The target is the phage gp6-like head-tail connector protein from Lactococcus, and the binder is a nanobody.

Target sequence: MTLEEIKTWVDNKLSAFKLRMRIGSNAEDKNLRQMLTSSATTLIRLTGARDLDDPTLVSLIFDRARYEYNDALDEFVGNYHEEINMLYVQYGLEGDADDNKPETGQE

Starting design of the binder: QVQLQESGGGLVQPGGSLRLSCAASGSTFSDSWNGWYRQAPGKQRELVAAILIGDEIHYADSVKGRFTISRDNAKNTVYLQMNSLKPEDTAVYYCTARNLALALRYWGQGTQVTVSS

Every structure and every outcome described here is computed by a structure prediction model; none of it has been measured in the lab.

## Trial 1: G54L

G54 sits in the binder's CDR2 loop, where it only grazes the target's H81. The replacement is G54L, which puts a greasy, branched side chain where there was none. Does the extra bulk find a use?

Prediction: G54L is predicted to be deleterious, so the starting design remains the best so far. The model finds no dependable placement for L54, so there are no new contacts to read. Leucine may simply be too bulky for this spot.

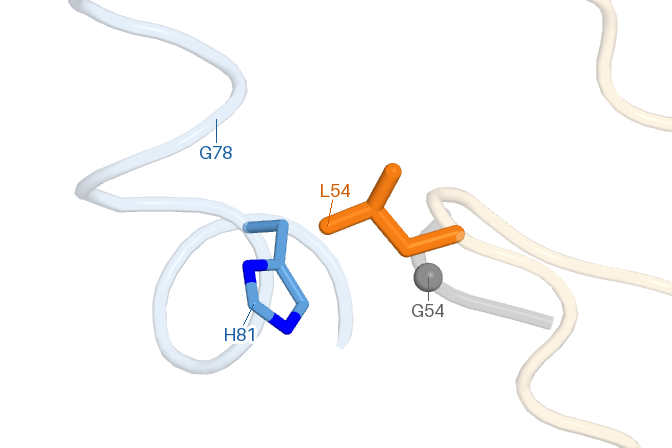
G54L, with the old side chain in gray, the new one in orange and the target's G78 and H81 in blue. Only one of the repeated predictions is pictured each time, with dashes for its possible hydrogen bonds; the text goes by what most predictions agree on, which may be fewer bonds.

## Trial 2: S27D, R98L, L102V, R105L

Two arginines in the binder's CDR3 change here. R98 forms a salt bridge with the target's D96, hydrogen-bonds to the backbone of its R45 and packs against its L46. R105 also pairs with D96 and hydrogen-bonds to Y88. Of the others, L102 lightly touches the target's R45, and S27 in CDR1 has no steady contact. What happens with R98L, R105L, L102V and S27D together?

Prediction: the set is predicted to impair binding severely, and none of it is kept. The model no longer settles on a way for these residues to dock. A likely reason is that greasy leucines suit the surroundings of an acidic residue poorly, though the four replacements cannot be separated.

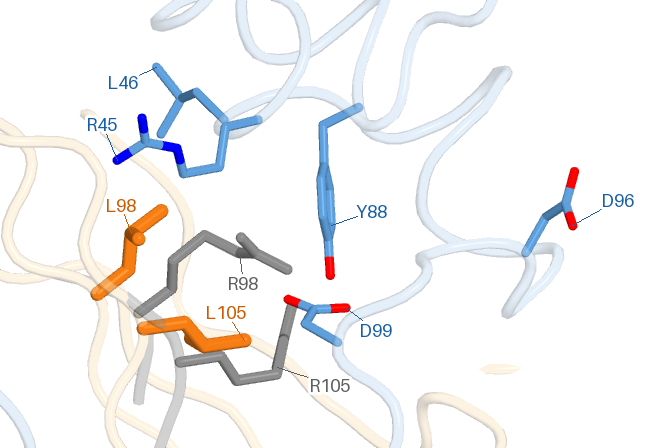
R98L and R105L, with the target's R45, L46, Y88, D96 and D99.

## Trial 3: S32N, W33I, N99G, A103G

In CDR1, W33 lies against the target's L46, I84 and Y88, while its neighbor S32 has no steady contact. In CDR3, A103 packs on the target's R45 and L46, and N99 touches nothing steadily. The replacements are W33I, S32N, A103G and N99G, three of which shrink a side chain. Is less more here?

Prediction: the variant comes out ahead, and all four replacements are carried forward. I33 keeps only Y88, and G99 and G103 make just light contact, but the binder shifts. Its L100 now packs on the target's V77 and its L104 on R45. Smaller side chains may have let CDR3 settle closer, though credit belongs to the group.

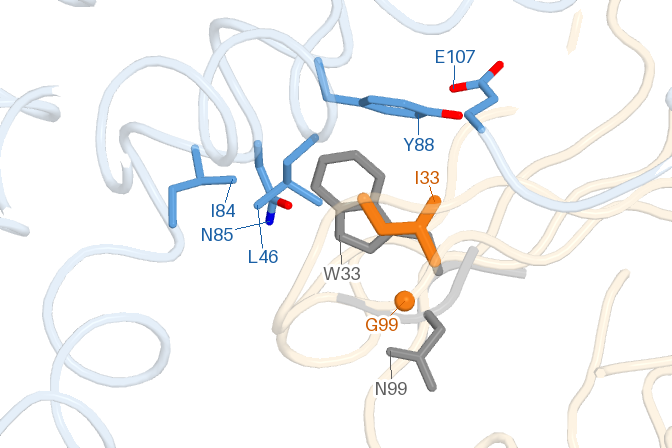
W33I and N99G, with the target's L46, I84, N85, Y88 and E107.

## Trial 4: H58A, L102I

In the best design so far, H58 of CDR2 packs on the target's V89, and the backbone of L102 in CDR3 hydrogen-bonds to R45. The replacements are H58A and L102I. Can the interface spare the histidine ring and accept a differently branched side chain?

Prediction: this pair is predicted to be deleterious and is dropped. A58 reaches nothing, I102 only brushes the target's R45, and the binder's L100 loses V77. Alanine is probably too small to replace the histidine's contact, but the pair does not show which replacement matters more.

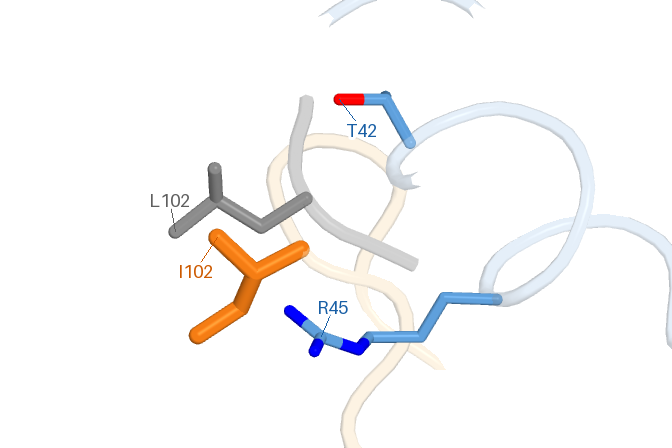
L102I, with the target's T42 and R45.

## Trial 5: L52D, I53Q, G99F, R105Y

CDR2 supplies two greasy residues: L52 packs on the target's N85 and Y88, and I53 on V77, H81, I84 and N85, with a backbone hydrogen bond to N85. In CDR3, G99 grazes L46, and R105 forms salt bridges with D96 and D99. How does the interface take L52D, I53Q, G99F and R105Y?

Prediction: binding is predicted to be much worse, and the best design so far stands. The model gives no trustworthy placement for the new residues. Putting a charge and a polar group where leucine and isoleucine met a largely greasy surface is a plausible cause, though not an isolated one.

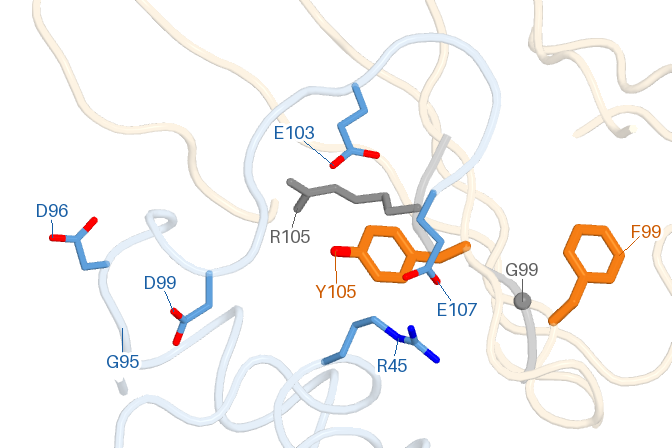
G99F and R105Y, with the target's R45, G95, D96, D99, E103 and E107.

## Trial 6: E56R, R105G

E56, in CDR2, hydrogen-bonds to the target's N85. R105, in CDR3, holds its salt bridges with D96 and D99. E56R reverses a charge, and R105G removes a side chain altogether. Does the design miss these polar links?

Prediction: the pair is predicted to be beneficial, and E56R and R105G join the best design so far. R56 lightly touches the target's E82 and N85, G105 grazes Q106, and the backbone of the binder's A101 gains a hydrogen bond to R64. Arginine's positive charge may suit the acidic E82 better than glutamate did. The contacts do not explain why losing the salt bridges costs so little.

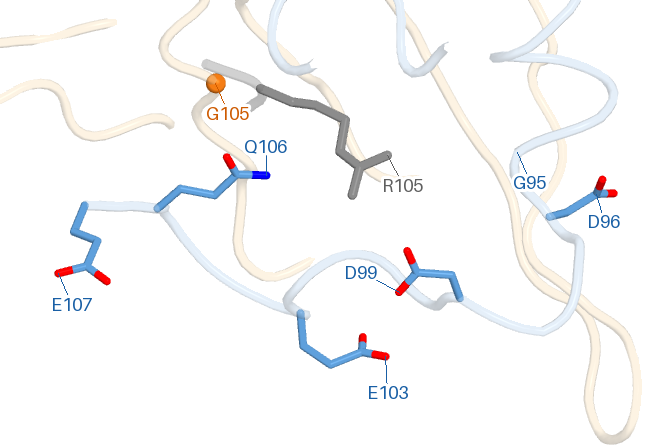
R105G, with the target's G95, D96, D99, E103, Q106 and E107.

## Trial 7: A50Y

A50 lies at the start of CDR2 and just touches the target's Y88. The single replacement A50Y offers a large aromatic ring. Does it add useful surface?

Prediction: A50Y comes out behind and is not kept. Y50 does pack on the target's V89 and L93, but the binder shifts. Its Y37 loses a hydrogen bond to Y88, H58 leaves V89, and I53 no longer packs on N85. The ring's size probably displaces neighbors that were already well placed.

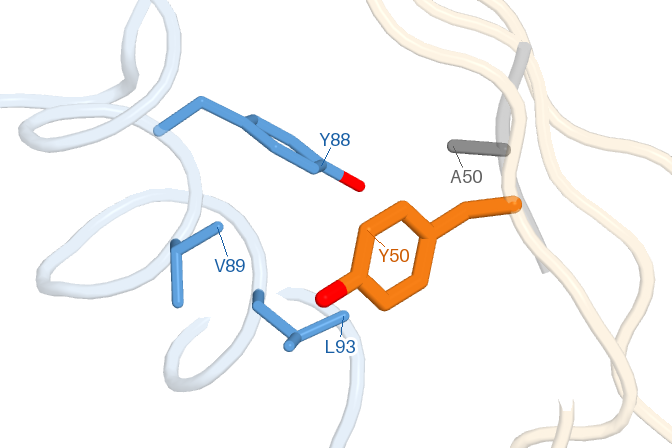
A50Y, with the target's Y88, V89 and L93.

## Trial 8: A50L, I53M, T96Y, L100E

A50 and T96 each touch the target's Y88 lightly. I53 still packs on V77, H81, I84 and N85, and L100 in CDR3 packs on V77. With A50L, I53M, T96Y and L100E, does a different mix of greasy and polar contacts serve as well?

Prediction: the set is predicted to be strongly deleterious, and the best design so far is unchanged. New contacts do form: L50 packs on the target's L93, Y96 hydrogen-bonds to D96, and E100 forms a salt bridge with R64. But M53 loses V77 and H81, and the hydrogen bonds from Y37 to Y88 and from A101 to R64 disappear. The gains in charge and polarity may not repay the lost greasy packing.

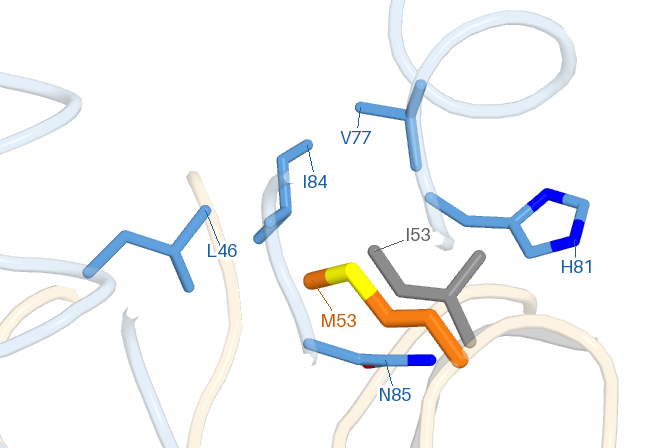
I53M, with the target's L46, V77, H81, I84 and N85.

## Trial 9: R98I, A101S, L102T, G105Q

All four positions are in CDR3. R98 hydrogen-bonds to the backbone of the target's R45 and packs on R45 and L46. A101 holds R64 through its backbone, L102 touches T42 and R45, and G105 grazes Q106. What do R98I, A101S, L102T and G105Q do to this loop?

Prediction: the variant is predicted to impair binding, and nothing is carried forward. I98 packs on the target's L46 and Y88, and Q105 hydrogen-bonds to the backbone of R45. S101, however, loses the hydrogen bond to R64. That loss may contribute, but the contacts give no clear verdict.

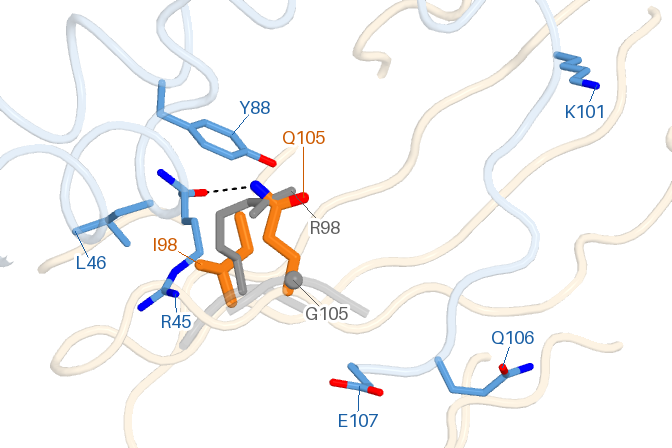
R98I and G105Q, with the target's R45, L46, Y88, K101, Q106 and E107.

## Trial 10: G35R, R98A

G35, at the end of CDR1, slightly touches the target's Y88, while R98 still holds R45 and L46. G35R adds a long charged side chain, and R98A trims one away. Does moving the arginine pay?

Prediction: it comes out far behind, and both replacements are dropped. R35 hydrogen-bonds to the target's Y88 and to the backbone of G92, yet A98 barely reaches L46. The binder shifts, losing the hydrogen bonds from Y37 to Y88 and from A101 to R64. Arginine's bulk in place of glycine may force that shift.

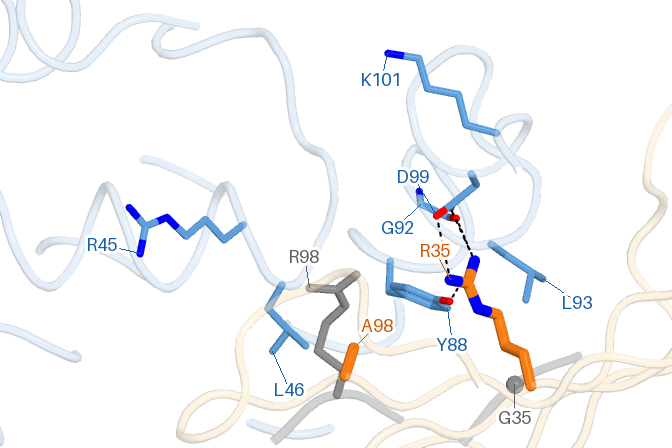
G35R and R98A, with the target's R45, L46, Y88, G92, L93, D99 and K101.

## Trial 11: I33Y, L52R, I53R, L104P

I33 packs on the target's Y88, L52 on N85, Y88 and V89, and I53 on V77, H81, I84 and N85. L104, in CDR3, packs on R45. The replacements are I33Y, L52R, I53R and L104P. Can this patch take two positive charges, a ring and a proline?

Prediction: the set is predicted to be highly deleterious, leaving the best design so far in place. The model cannot place the changed residues reliably. Arginines are a poor match for the greasy surface that L52 and I53 cover, though I33Y and L104P may share the blame.

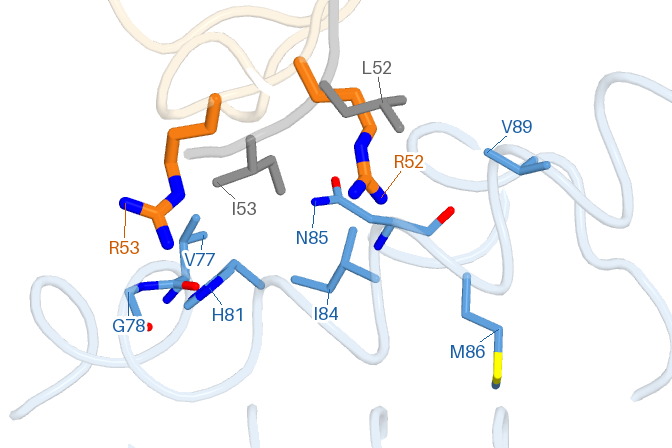
I53R and L52R, laid onto the earlier design's pose, with the target's V77, G78, H81, I84, N85, M86 and V89.

## Trial 12: G105Q, Y106N

Near the end of CDR3, G105 and Y106 both lightly touch the target's Q106. G105Q adds a polar side chain, and Y106N swaps an aromatic ring for a small amide. Is this edge of the loop open to change?

Prediction: the pair comes out behind and is not kept. Q105 grazes the target's Y88 and D99, N106 touches nothing steadily, and A101 loses its hydrogen bond to R64. The binder's R98 does gain packing on Y88. Losing the tyrosine ring may unsettle the loop, but the contacts do not prove it.

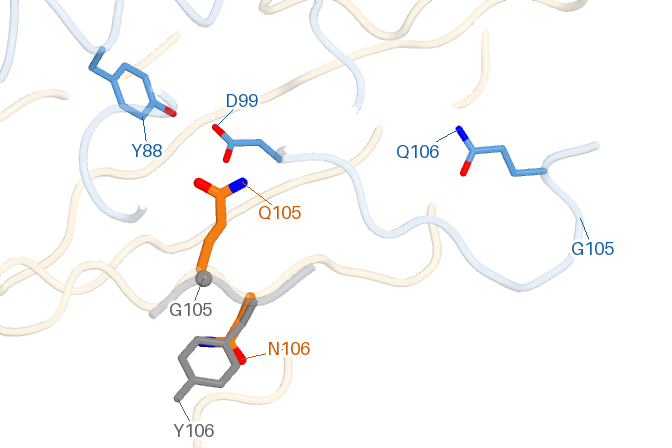
G105Q and Y106N, with the target's Y88, D99, G105 and Q106.

## Trial 13: H58W, L100W, G103V, G105H

H58 packs on the target's V89 and L100 on V77. G103 lightly touches T42, R45 and L46, and G105 touches Q106. H58W, L100W, G103V and G105H enlarge all four. Does broader coverage help?

Prediction: the larger set is predicted to be deleterious, so the best design so far holds. W58 covers the target's V89 and L93, and W100 keeps V77. Still, the binder shifts, L104 leaves R45, and the hydrogen bonds to Y88 and R64 are lost. Too much bulk at once is a reasonable guess.

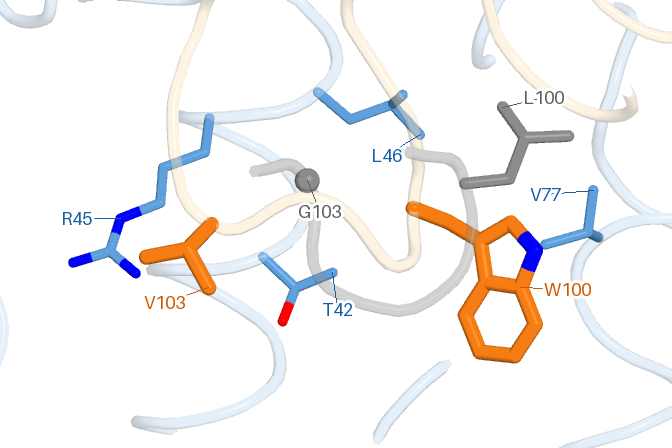
L100W and G103V, with the target's T42, R45, L46 and V77.

## Trial 14: I33Q, I53M, L102F, G103N

I33 packs on the target's Y88, and I53 on V77, H81, I84 and N85. L102 and G103 make light contact around T42 and R45. How do I33Q, I53M, L102F and G103N fare together?

Prediction: binding is predicted to suffer badly, and none of the four is kept. Q33 hydrogen-bonds to the backbone of the target's L46, but M53 gives up V77 and H81, and L100 leaves V77 as well. Weaker greasy packing around V77 is a likely factor.

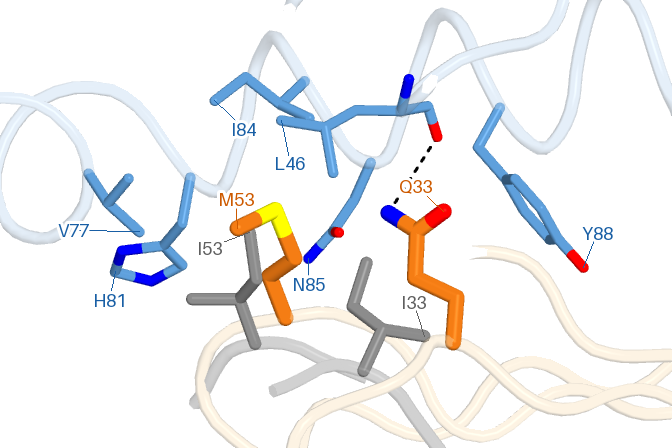
I33Q and I53M, with the target's L46, V77, H81, I84, N85 and Y88.

## Trial 15: R98T

R98 hydrogen-bonds to the backbone of the target's R45 and packs on R45 and L46. R98T, made alone, leaves a short side chain that is still polar. Is the long arginine needed?

Prediction: R98T is predicted to improve binding and is carried forward. T98 keeps the target's L46 and gives up R45, while the binder's framework residue L47 now packs on Y88. The smaller side chain may make room for that contact.

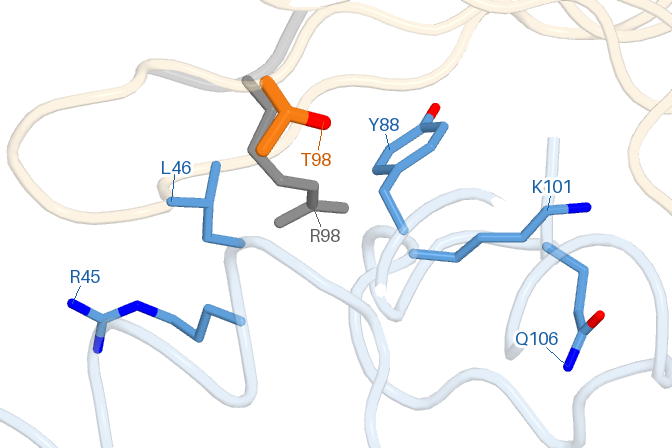
R98T, with the target's R45, L46, Y88, K101 and Q106.

## Trial 16: G35F, I53Q, T98Y, G99Y

G35 grazes the target's Y88, I53 packs on V77, H81, I84 and N85, T98 packs on L46, and G99 touches L46 lightly. G35F, T98Y and G99Y add three rings, and I53Q brings in a polar amide. Does the site welcome them?

Prediction: the variant falls far behind, and the best design so far is unchanged. The model offers no firm placement for the new residues. Large rings probably crowd positions that held small residues, and glutamine suits I53's greasy surroundings poorly.

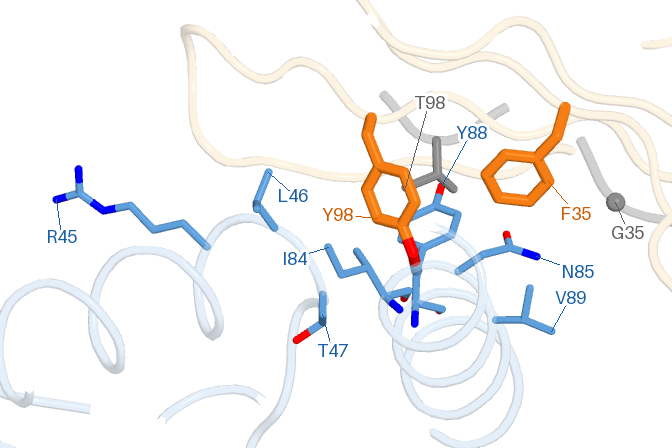
G35F and T98Y, with the target's R45, L46, T47, I84, N85, Y88 and V89.

## The final design

The overall best is the design from trial 15, carrying S32N, W33I, E56R, R98T, N99G, A103G and R105G. It is predicted to be far better than the starting design.

Final design: QVQLQESGGGLVQPGGSLRLSCAASGSTFSDNINGWYRQAPGKQRELVAAILIGDRIHYADSVKGRFTISRDNAKNTVYLQMNSLKPEDTAVYYCTATGLALGLGYWGQGTQVTVSS

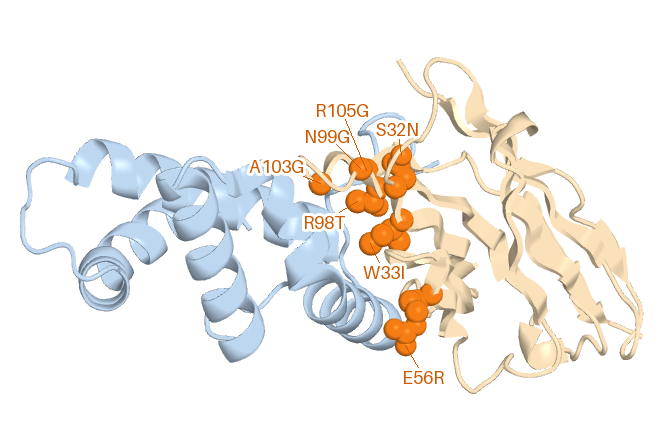
The whole final complex, with the target in pale blue, the binder in pale orange and the side chains that differ from the start as orange spheres.

## What this target wants from a binder

The predictions favor a greasy CDR2 centered on I53 and L52, which covers the target's V77, I84, Y88 and V89. Polar, charged or methionine replacements at I53 all came out behind, as did charged ones at L52, though always in company. Isoleucine at 33 belongs to a winning group, and neither tyrosine nor glutamine improved on it. L100 on V77 and H58 on V89 look worth keeping.

Small residues matter just as much. G54L and A50Y each fell behind alone, and larger side chains at 35, 99, 103 and 105 did so within groups. At 98, a short polar threonine beat arginine in a clean test, while leucine, isoleucine and alanine lost alongside other changes. Arginine at 56, near the acidic E82, is favored only as part of a pair.

It also seems wise to protect the hydrogen bonds from Y37 to the target's Y88 and from the backbone of A101 to its R64, since many of the losing variants lack one or both. What to avoid, on these predictions, is charge in the greasy patch, bulk where the binder is small, and new contacts bought by shifting the whole binder.